# Interface edits in a minibinder against a DUF1795 domain-containing protein

The target was a DUF1795 domain-containing protein from Nocardioidaceae.

Target sequence: MTTSGTPSLSLAVPRRWATFDDPAPGVALVSRAPTPTPSGFTPELTLRTGPVDAPTLADWRREAMAALALQLDDLEVEDTDEVDLDGEPVGYARFSHLIGGIDVVCDQWAWLRGGIGVTLTGTVARVDYADYADLFEDVAATVRTGGGVSARAPGSAPPAGARW

Starting binder: MRDFFESAEARRGYQEVEANENLATPEEMVAYMLKLIRAGELGRYPSLFLTKEERELLEEALRRAR

Backbone model:
């Protein structure tokens, strides 16, 4: 699971999806289904990283959902929860909004470790959600945020941005 | 969930990938978003949700560019 050097993230993605490593600032990985569904939307997994100055996972997720409500058209937060994935507390949210007129549903899982937030977002058209929800959950269960939690406080090179 | 890899068939349908943490400052995120907007490629990342700080910086940058 772990690689040499700095702590890294890992997850299992569908083999037939197109996966792009480090495709943009703040985006560790994107994986996309090979074709759009009949809805016209292409199911997608996005792994984002970023610094988080909220003191707790719960505070972070509350603020994140409030920020989305200010940004997205027709946002509806359908569920929020904190779940245990392989012994780790993980923030969960399901929300929907419009992308190009398509009603999409997002499943999002969030890990907060050492001031670094990691989110995995699975996005799919609502009419297809039942077909993809288990896939998104399966992928979320495979996410490893590495050994960076065991490393140290930010001033001593935490695994994410300051570990270097 | 833990047992996702218990069967050979499950492992064949998925591949493990490694990714490095990709930390960007709000300014770097905004610069990239502006590049996408000017190239007409904003739809490339439909699930890239901005923080409040990032969105405010982007909106200010867009006002200055007009």
């Amino acid at each position: 699971m772990t690689t040499s050097g700095t702590p890294s993230l890992s997850l299992a993605v569908p083999r037939r999806w197109a996966t792009f490593d480090d495709p943009a600032p703040g985006v560790a990985l994107v994986s996309r289904a090979p074709t759009p569904t009949p809805s016209g939307f292409t199911p997608e997994l996005t792994l984002r990283t970023g610094p988080v100055d909220a003191p707790t996972l719960a505070d972070w997720r509350r603020e994140a959902m409030a920020a989305l409500a200010l940004q997205l058209d027709d946002l509806e937060v359908e569920d929020t929860d904190e779940v245990d994935l392989d012994g780790e507390p993980v923030g969960y949210a399901r929300f929907s909004h419009l992308i190009g007129g398509i009603d999409v549903v997002c499943d999002q899982w969030a890990w907060l470790r050492g001031g670094i937030g990691v989110t995995l977002t699975g996005t799919v058209a609502r009419v297809d959600y039942a077909d993809y929800a288990d896939l998104f959950e399966d992928v979320a269960a495979t996410v490893r945020t590495g050994g960076g939690v065991s490393a140290r406080a930010p001033g001593s090179a935490p695994p994410a941005g300051a570990r270097w | 969930m833990r047992d996702f890899f218990e069967s050979a068939e499950a492992r064949r349908g998925y591949q493990e990938v490694e990714a490095n943490e990709n930390l960007a400052t709000p300014e770097e995120m905004v610069a990239y978003m502006l590049k996408l907007i000017r190239a007409g490629e904003l739809g490339r990342y439909p699930s890239l949700f901005l923080t409040k700080e990032e969105r405010e910086l982007l909106e200010e940058a867009l006002r200055r560019a007009r």

All structures and effects on binding described here were computed, and none was measured experimentally.

## The strand pairing and neighboring loops

The first variant combined R12→V in binder helix 1 with Q15→M in strand 1, and was predicted to impair binding severely relative to the starting design, its parent. Binder R12 had made a backbone hydrogen bond to target R15, while binder Q15 lay against that arginine and paired with the backbone of target V13. The variant could not be placed reliably on the target. Hydrophobic side chains may suit the surroundings of the arginine poorly, but neither edit was tested alone.

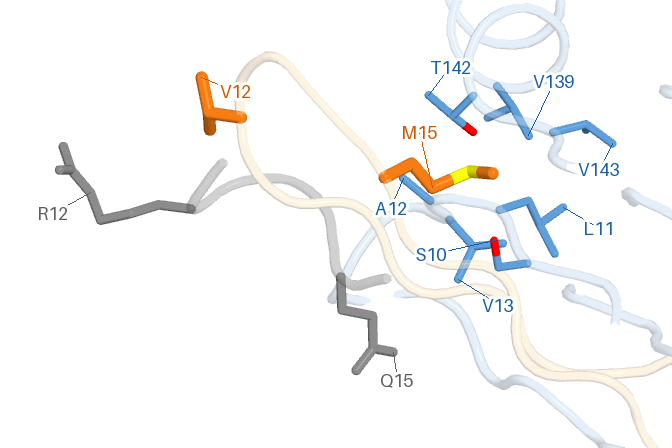
Binder edits R12→V and Q15→M are shown with target L11, A12 and V13, with old side chains gray, new ones orange and target residues blue. Throughout, dashed lines are the polar contacts of just the one model drawn; the text follows the consensus of the predictions, so the two can differ.

G13→D in helix 1 with V17→F in strand 1 was also predicted to impair binding greatly. Binder G13 had paired with the backbone of target R15, and binder V17 with that of target L11, its side chain resting among target L11, V13 and L29. No dependable pose emerged. Valine favors strands and is compact, so a phenyl ring may have crowded the pairing.

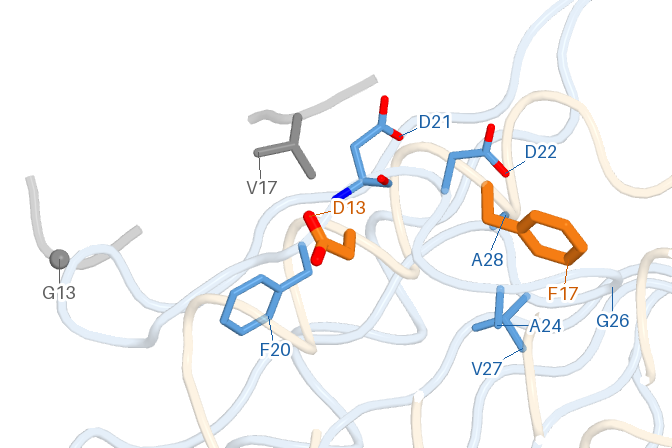
Binder edits G13→D and V17→F are shown with target F20, D21, D22 and V27.

The loop edits N22→W and S47→T were predicted to impair binding. Binder N22 had hydrogen-bonded to target D22 and the backbone of target A24, G26 and V27, while binder S47 bonded to target E44 and T123. The new pose was uncertain. Threonine retains a hydroxyl, whereas tryptophan cannot reproduce a small amide's network, making it the likelier, though unproven, cause.

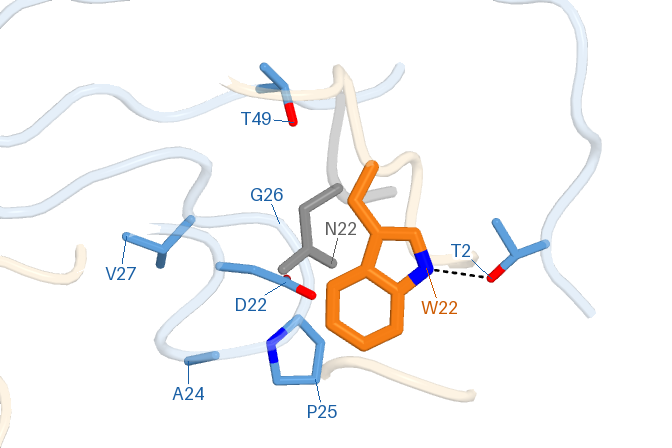
Binder edit N22→W is shown with target D22, A24, P25, G26 and V27.

For G13→W with Y14→S, where helix 1 meets strand 1, the prediction was a large impairment of binding. Binder Y14 had covered target A12, V13, P14 and V139, a nonpolar patch too broad for serine. Tryptophan also added bulk where the backbones met, though without a reliable pose both explanations remained inferences.

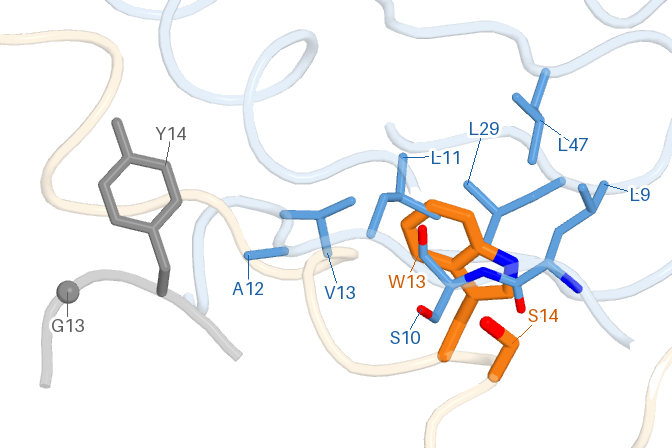
Binder edits G13→W and Y14→S are shown with target L11, A12, V13 and L29.

At the same positions, G13→R with Y14→F was predicted to impair binding sharply. Phenylalanine preserved the ring, yet the complex again could not be modelled with confidence. Every replacement of binder G13 had fared badly, suggesting a need for glycine, although each came with a second edit. The starting design remained the parent.

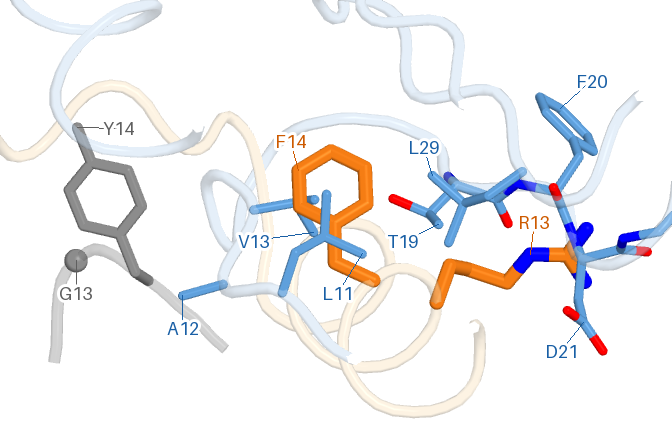
Binder edits G13→R and Y14→F are shown with target L11, A12, V13 and T19.

## The N-terminal loop and helix 3

E6→R in the N-terminal loop, together with K52→R in helix 3, was predicted to improve binding greatly. Binder E6 had lacked a stable contact, whereas R6 formed a salt bridge with target D138, and binder R2 gained another with target D134. Binder position 52 only grazed the target before and after. Reversing a charge beside an acidic surface was therefore the more plausible source of the gain, though it was not isolated. Both edits were carried forward in the new parent.

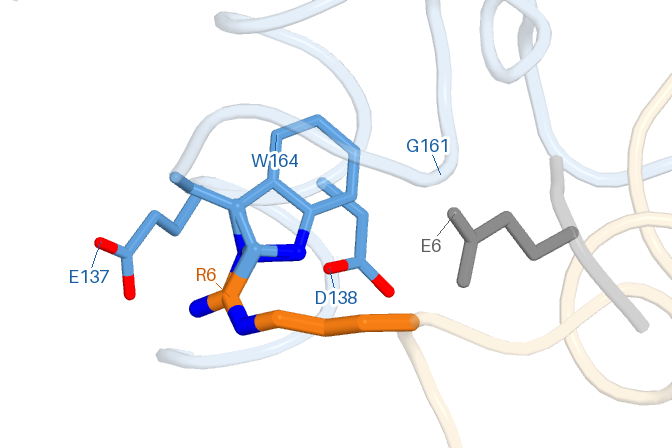
Binder edit E6→R is shown with target E137 and D138.

## Helix 1, strand 1 and the contacts around target P25

R11→I in helix 1 with A19→L in strand 1 left predicted binding essentially unchanged. Neither residue at binder position 11 held a lasting contact. Binder L19 kept the backbone pairing with target L9 and extended its packing from target A28 to D21 and L29. However, binder V17 lost packing against target L11 and V13, and the salt bridge of binder R2 disappeared, perhaps cancelling any benefit. The edits were not kept.

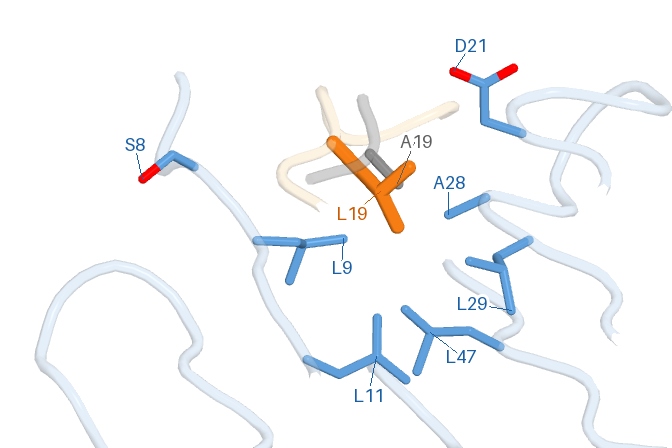
Binder edit A19→L is shown with target L9, D21, A28 and L29.

Combining Y14→R in strand 1 with Y32→L in helix 2 was predicted to impair binding severely. In this parent, binder Y14 both covered its nonpolar patch and hydrogen-bonded to target D138, while binder Y32 rested on target A24 and P25. The variant had no trustworthy pose. Aromatic rings pack well against proline, and losing them at target P14 and P25 may have outweighed any attraction between arginine and target D138.

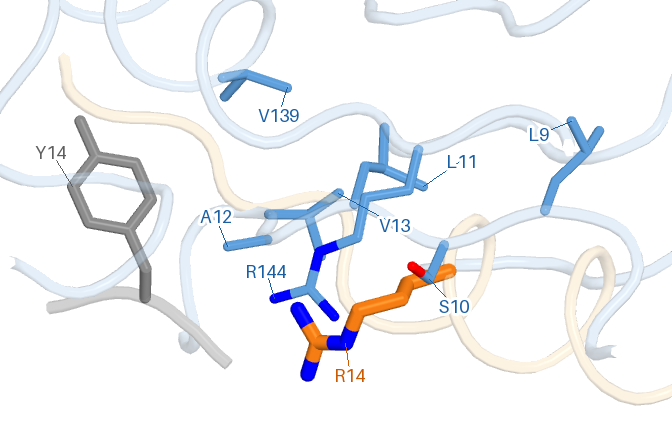
Binder edit Y14→R is shown with target A12, V13 and V139.

With R12→H in helix 1 and A24→H in the loop after strand 1, predicted binding fell steeply. Binder H12 retained the backbone bond to target R15 and added contacts with target R16, and binder H24 still touched target P25. Nearby, target D22 exchanged its hydrogen bond with binder N22 for one with binder Y45, which lost its bond to target P23. This rearrangement may have mattered, since contacts at the edited positions did not explain the loss.

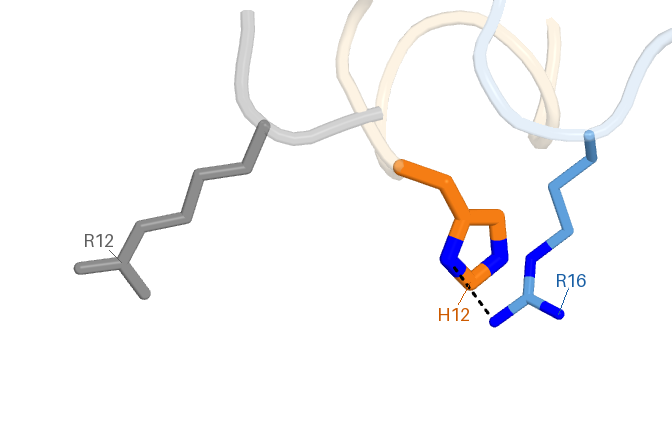
Binder edit R12→H is shown with target R16.

## The binder loops and the strand core

The loop edits F5→L and Y45→V were predicted to impair binding strongly. Binder F5 had leaned on target D134, but L5 found no consistent partner. Binder Y45 had packed against target P23, A24 and V30 and hydrogen-bonded to the P23 backbone, whereas V45 merely brushed target R32. The binder shifted, possibly because the shorter side chains could not reach these surfaces.

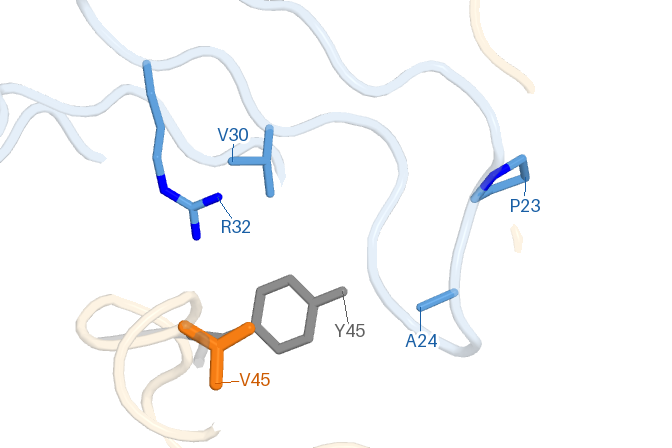
Binder edit Y45→V is shown with target P23, A24, V30 and R32.

V17→M in strand 1 and S47→H in the loop before helix 3 together gave a large predicted impairment. Binder V17 had occupied its hydrophobic site, and binder S47 had fitted against target T46 and T121 while hydrogen-bonding to target T123. Both replacements were larger and may not have fitted, but the pose was too uncertain to tell.

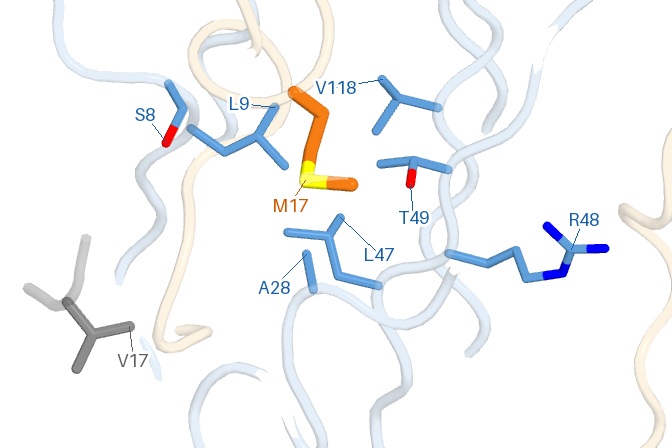
Binder edit V17→M is shown with target L9, A28 and L47.

N22→S in the loop after strand 1, paired with E54→K in helix 3, was predicted to impair binding greatly. Binder S22 kept a backbone pairing with target G26 but lost the hydrogen bonds to target D22, A24 and V27. Binder E54 had formed a salt bridge with target R48, whereas K54 made no persistent contact, and the pose moved. Both the thinner network and a positive charge near the arginine could have contributed.

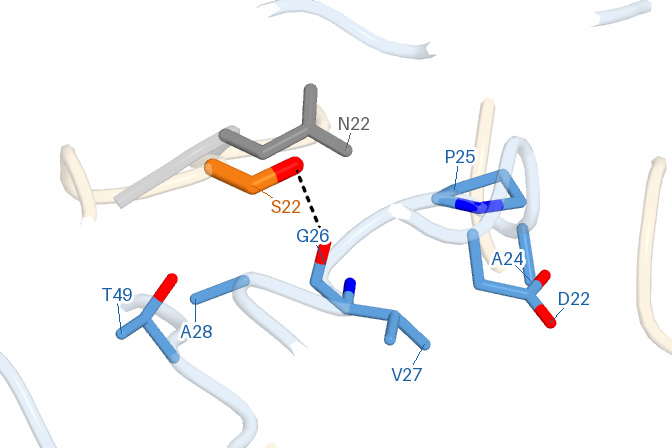
Binder edit N22→S is shown with target D22, A24, G26 and V27.

A variant carrying Y14→K in strand 1 and M29→F in helix 2 was predicted to bind far more weakly than the parent. It removed the ring over target P14 and enlarged a side chain that had touched target P25, and no reliable placement resulted. Like arginine, lysine seemed a poor substitute for binder Y14 despite the nearby target D138, although the helix edit confounded this reading.

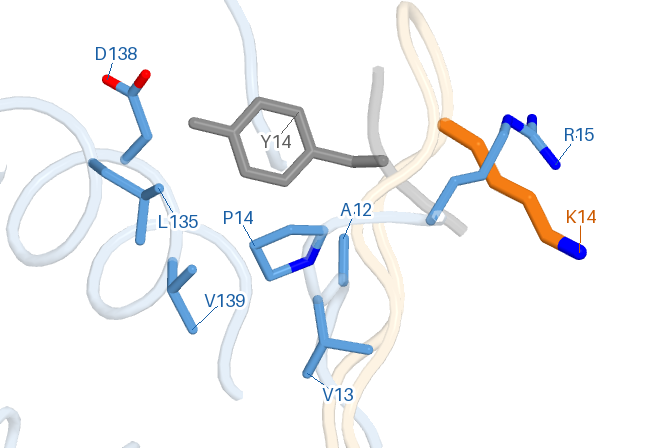
Binder edit Y14→K is shown with target P14, D138 and V139.

When V17→M was combined with the loop edit Y45→F, binding was again predicted to be severely impaired. Phenylalanine lacked the hydroxyl with which binder Y45 could bond to the backbone of target P23, and the new contacts could not be established. All variants that enlarged binder V17 had lost a well-defined pose, consistent with limited room among target L11, V13 and L29.

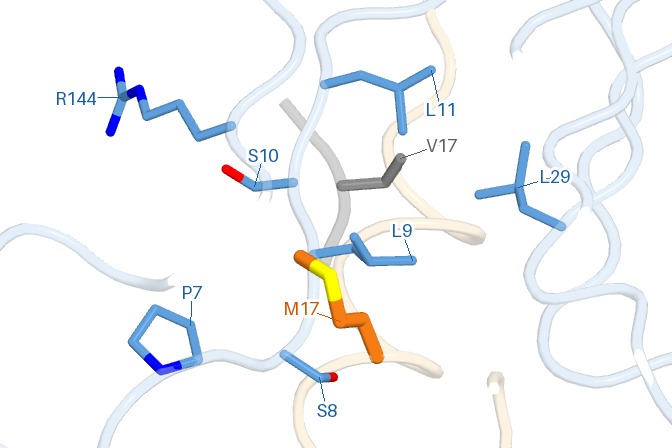
Binder edit V17→M is shown with target L9, L11 and L29.

R44→D and P46→R, both in the loop before helix 3, were predicted to impair binding heavily. Binder R44 had made a backbone hydrogen bond to target R32, and binder P46 had lain against target E44. Neither replacement held a contact, although their charges looked complementary to those partners. The binder moved and its Y45 left target P23, suggesting that loop shape, perhaps set by proline, mattered more than charge matching. The parent was retained.

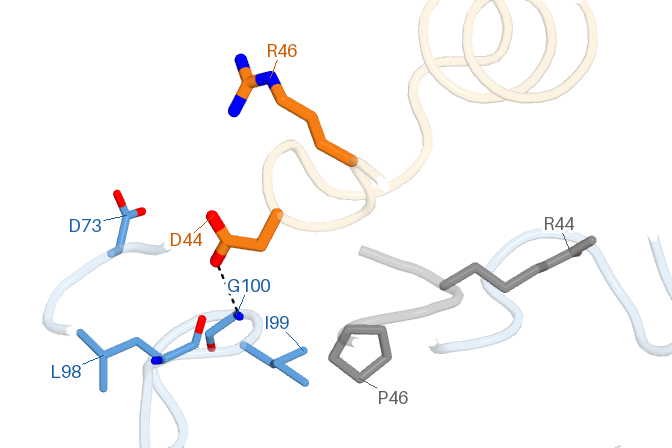
Binder edits R44→D and P46→R are shown with target D73, L98 and I99.

## Helices 2 and 3

Y32→F in helix 2 with R55→F in helix 3 was predicted to improve binding. Binder F32 preserved the packing against target A24 and P25, so that contact did not need the hydroxyl. Binder R55 had touched only target Q71, while F55 also reached target L70. Added hydrophobic contact was a plausible cause, but the pose shifted and the edits were not separated. Both were kept.

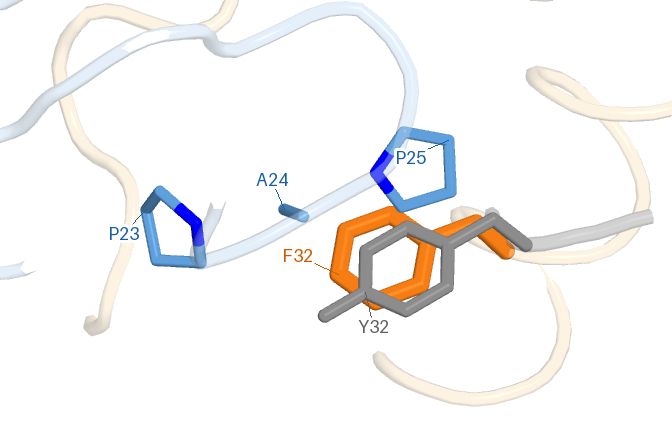
Binder edit Y32→F is shown with target P23, A24 and P25.

## The whole interface

The best design carried E6→R, Y32→F, K52→R and R55→F. It was predicted to bind far better than the starting design, with a confidently modelled interface. Here binder R52 formed a salt bridge with target E63 and packed against target L70, while the earlier bridge from binder R6 was no longer among the contacts.

Final binder: MRDFFRSAEARRGYQEVEANENLATPEEMVAFMLKLIRAGELGRYPSLFLTREEFELLEEALRRAR

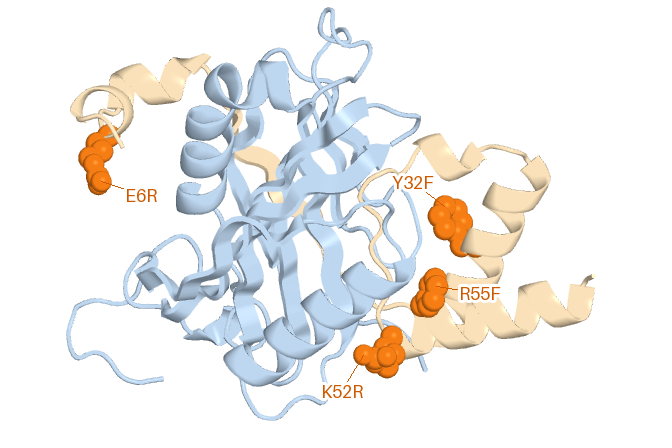
The final complex is shown with the target pale blue, the binder pale orange and side chains that differ from the start as orange spheres.

For this target, the predictions favored a binder backbone paired with target L9, L11, V13 and R15, supported by glycine at binder position 13, tyrosine at 14 and a compact valine at 17. Binder position 19 tolerated alanine or leucine. In the binder loops, they favored the amide of N22, the ring and hydroxyl of Y45, a rigid P46 and a small, polar S47. Aromatic rings suited binder position 32, against target P25, and position 55, against target L70, while the unedited binder F49 packed among target L68, L72 and F95. The favored charges were binder E54 opposite target R48 and arginines near target D138 and E63.

The predictions disfavored added bulk at binder positions 13, 17 and 47, small or basic replacements for Y14, disruption of the N22 and Y45 hydrogen bonds, and charge matching at the expense of P46. Because every variant carried two edits, these preferences for individual positions remained inferences.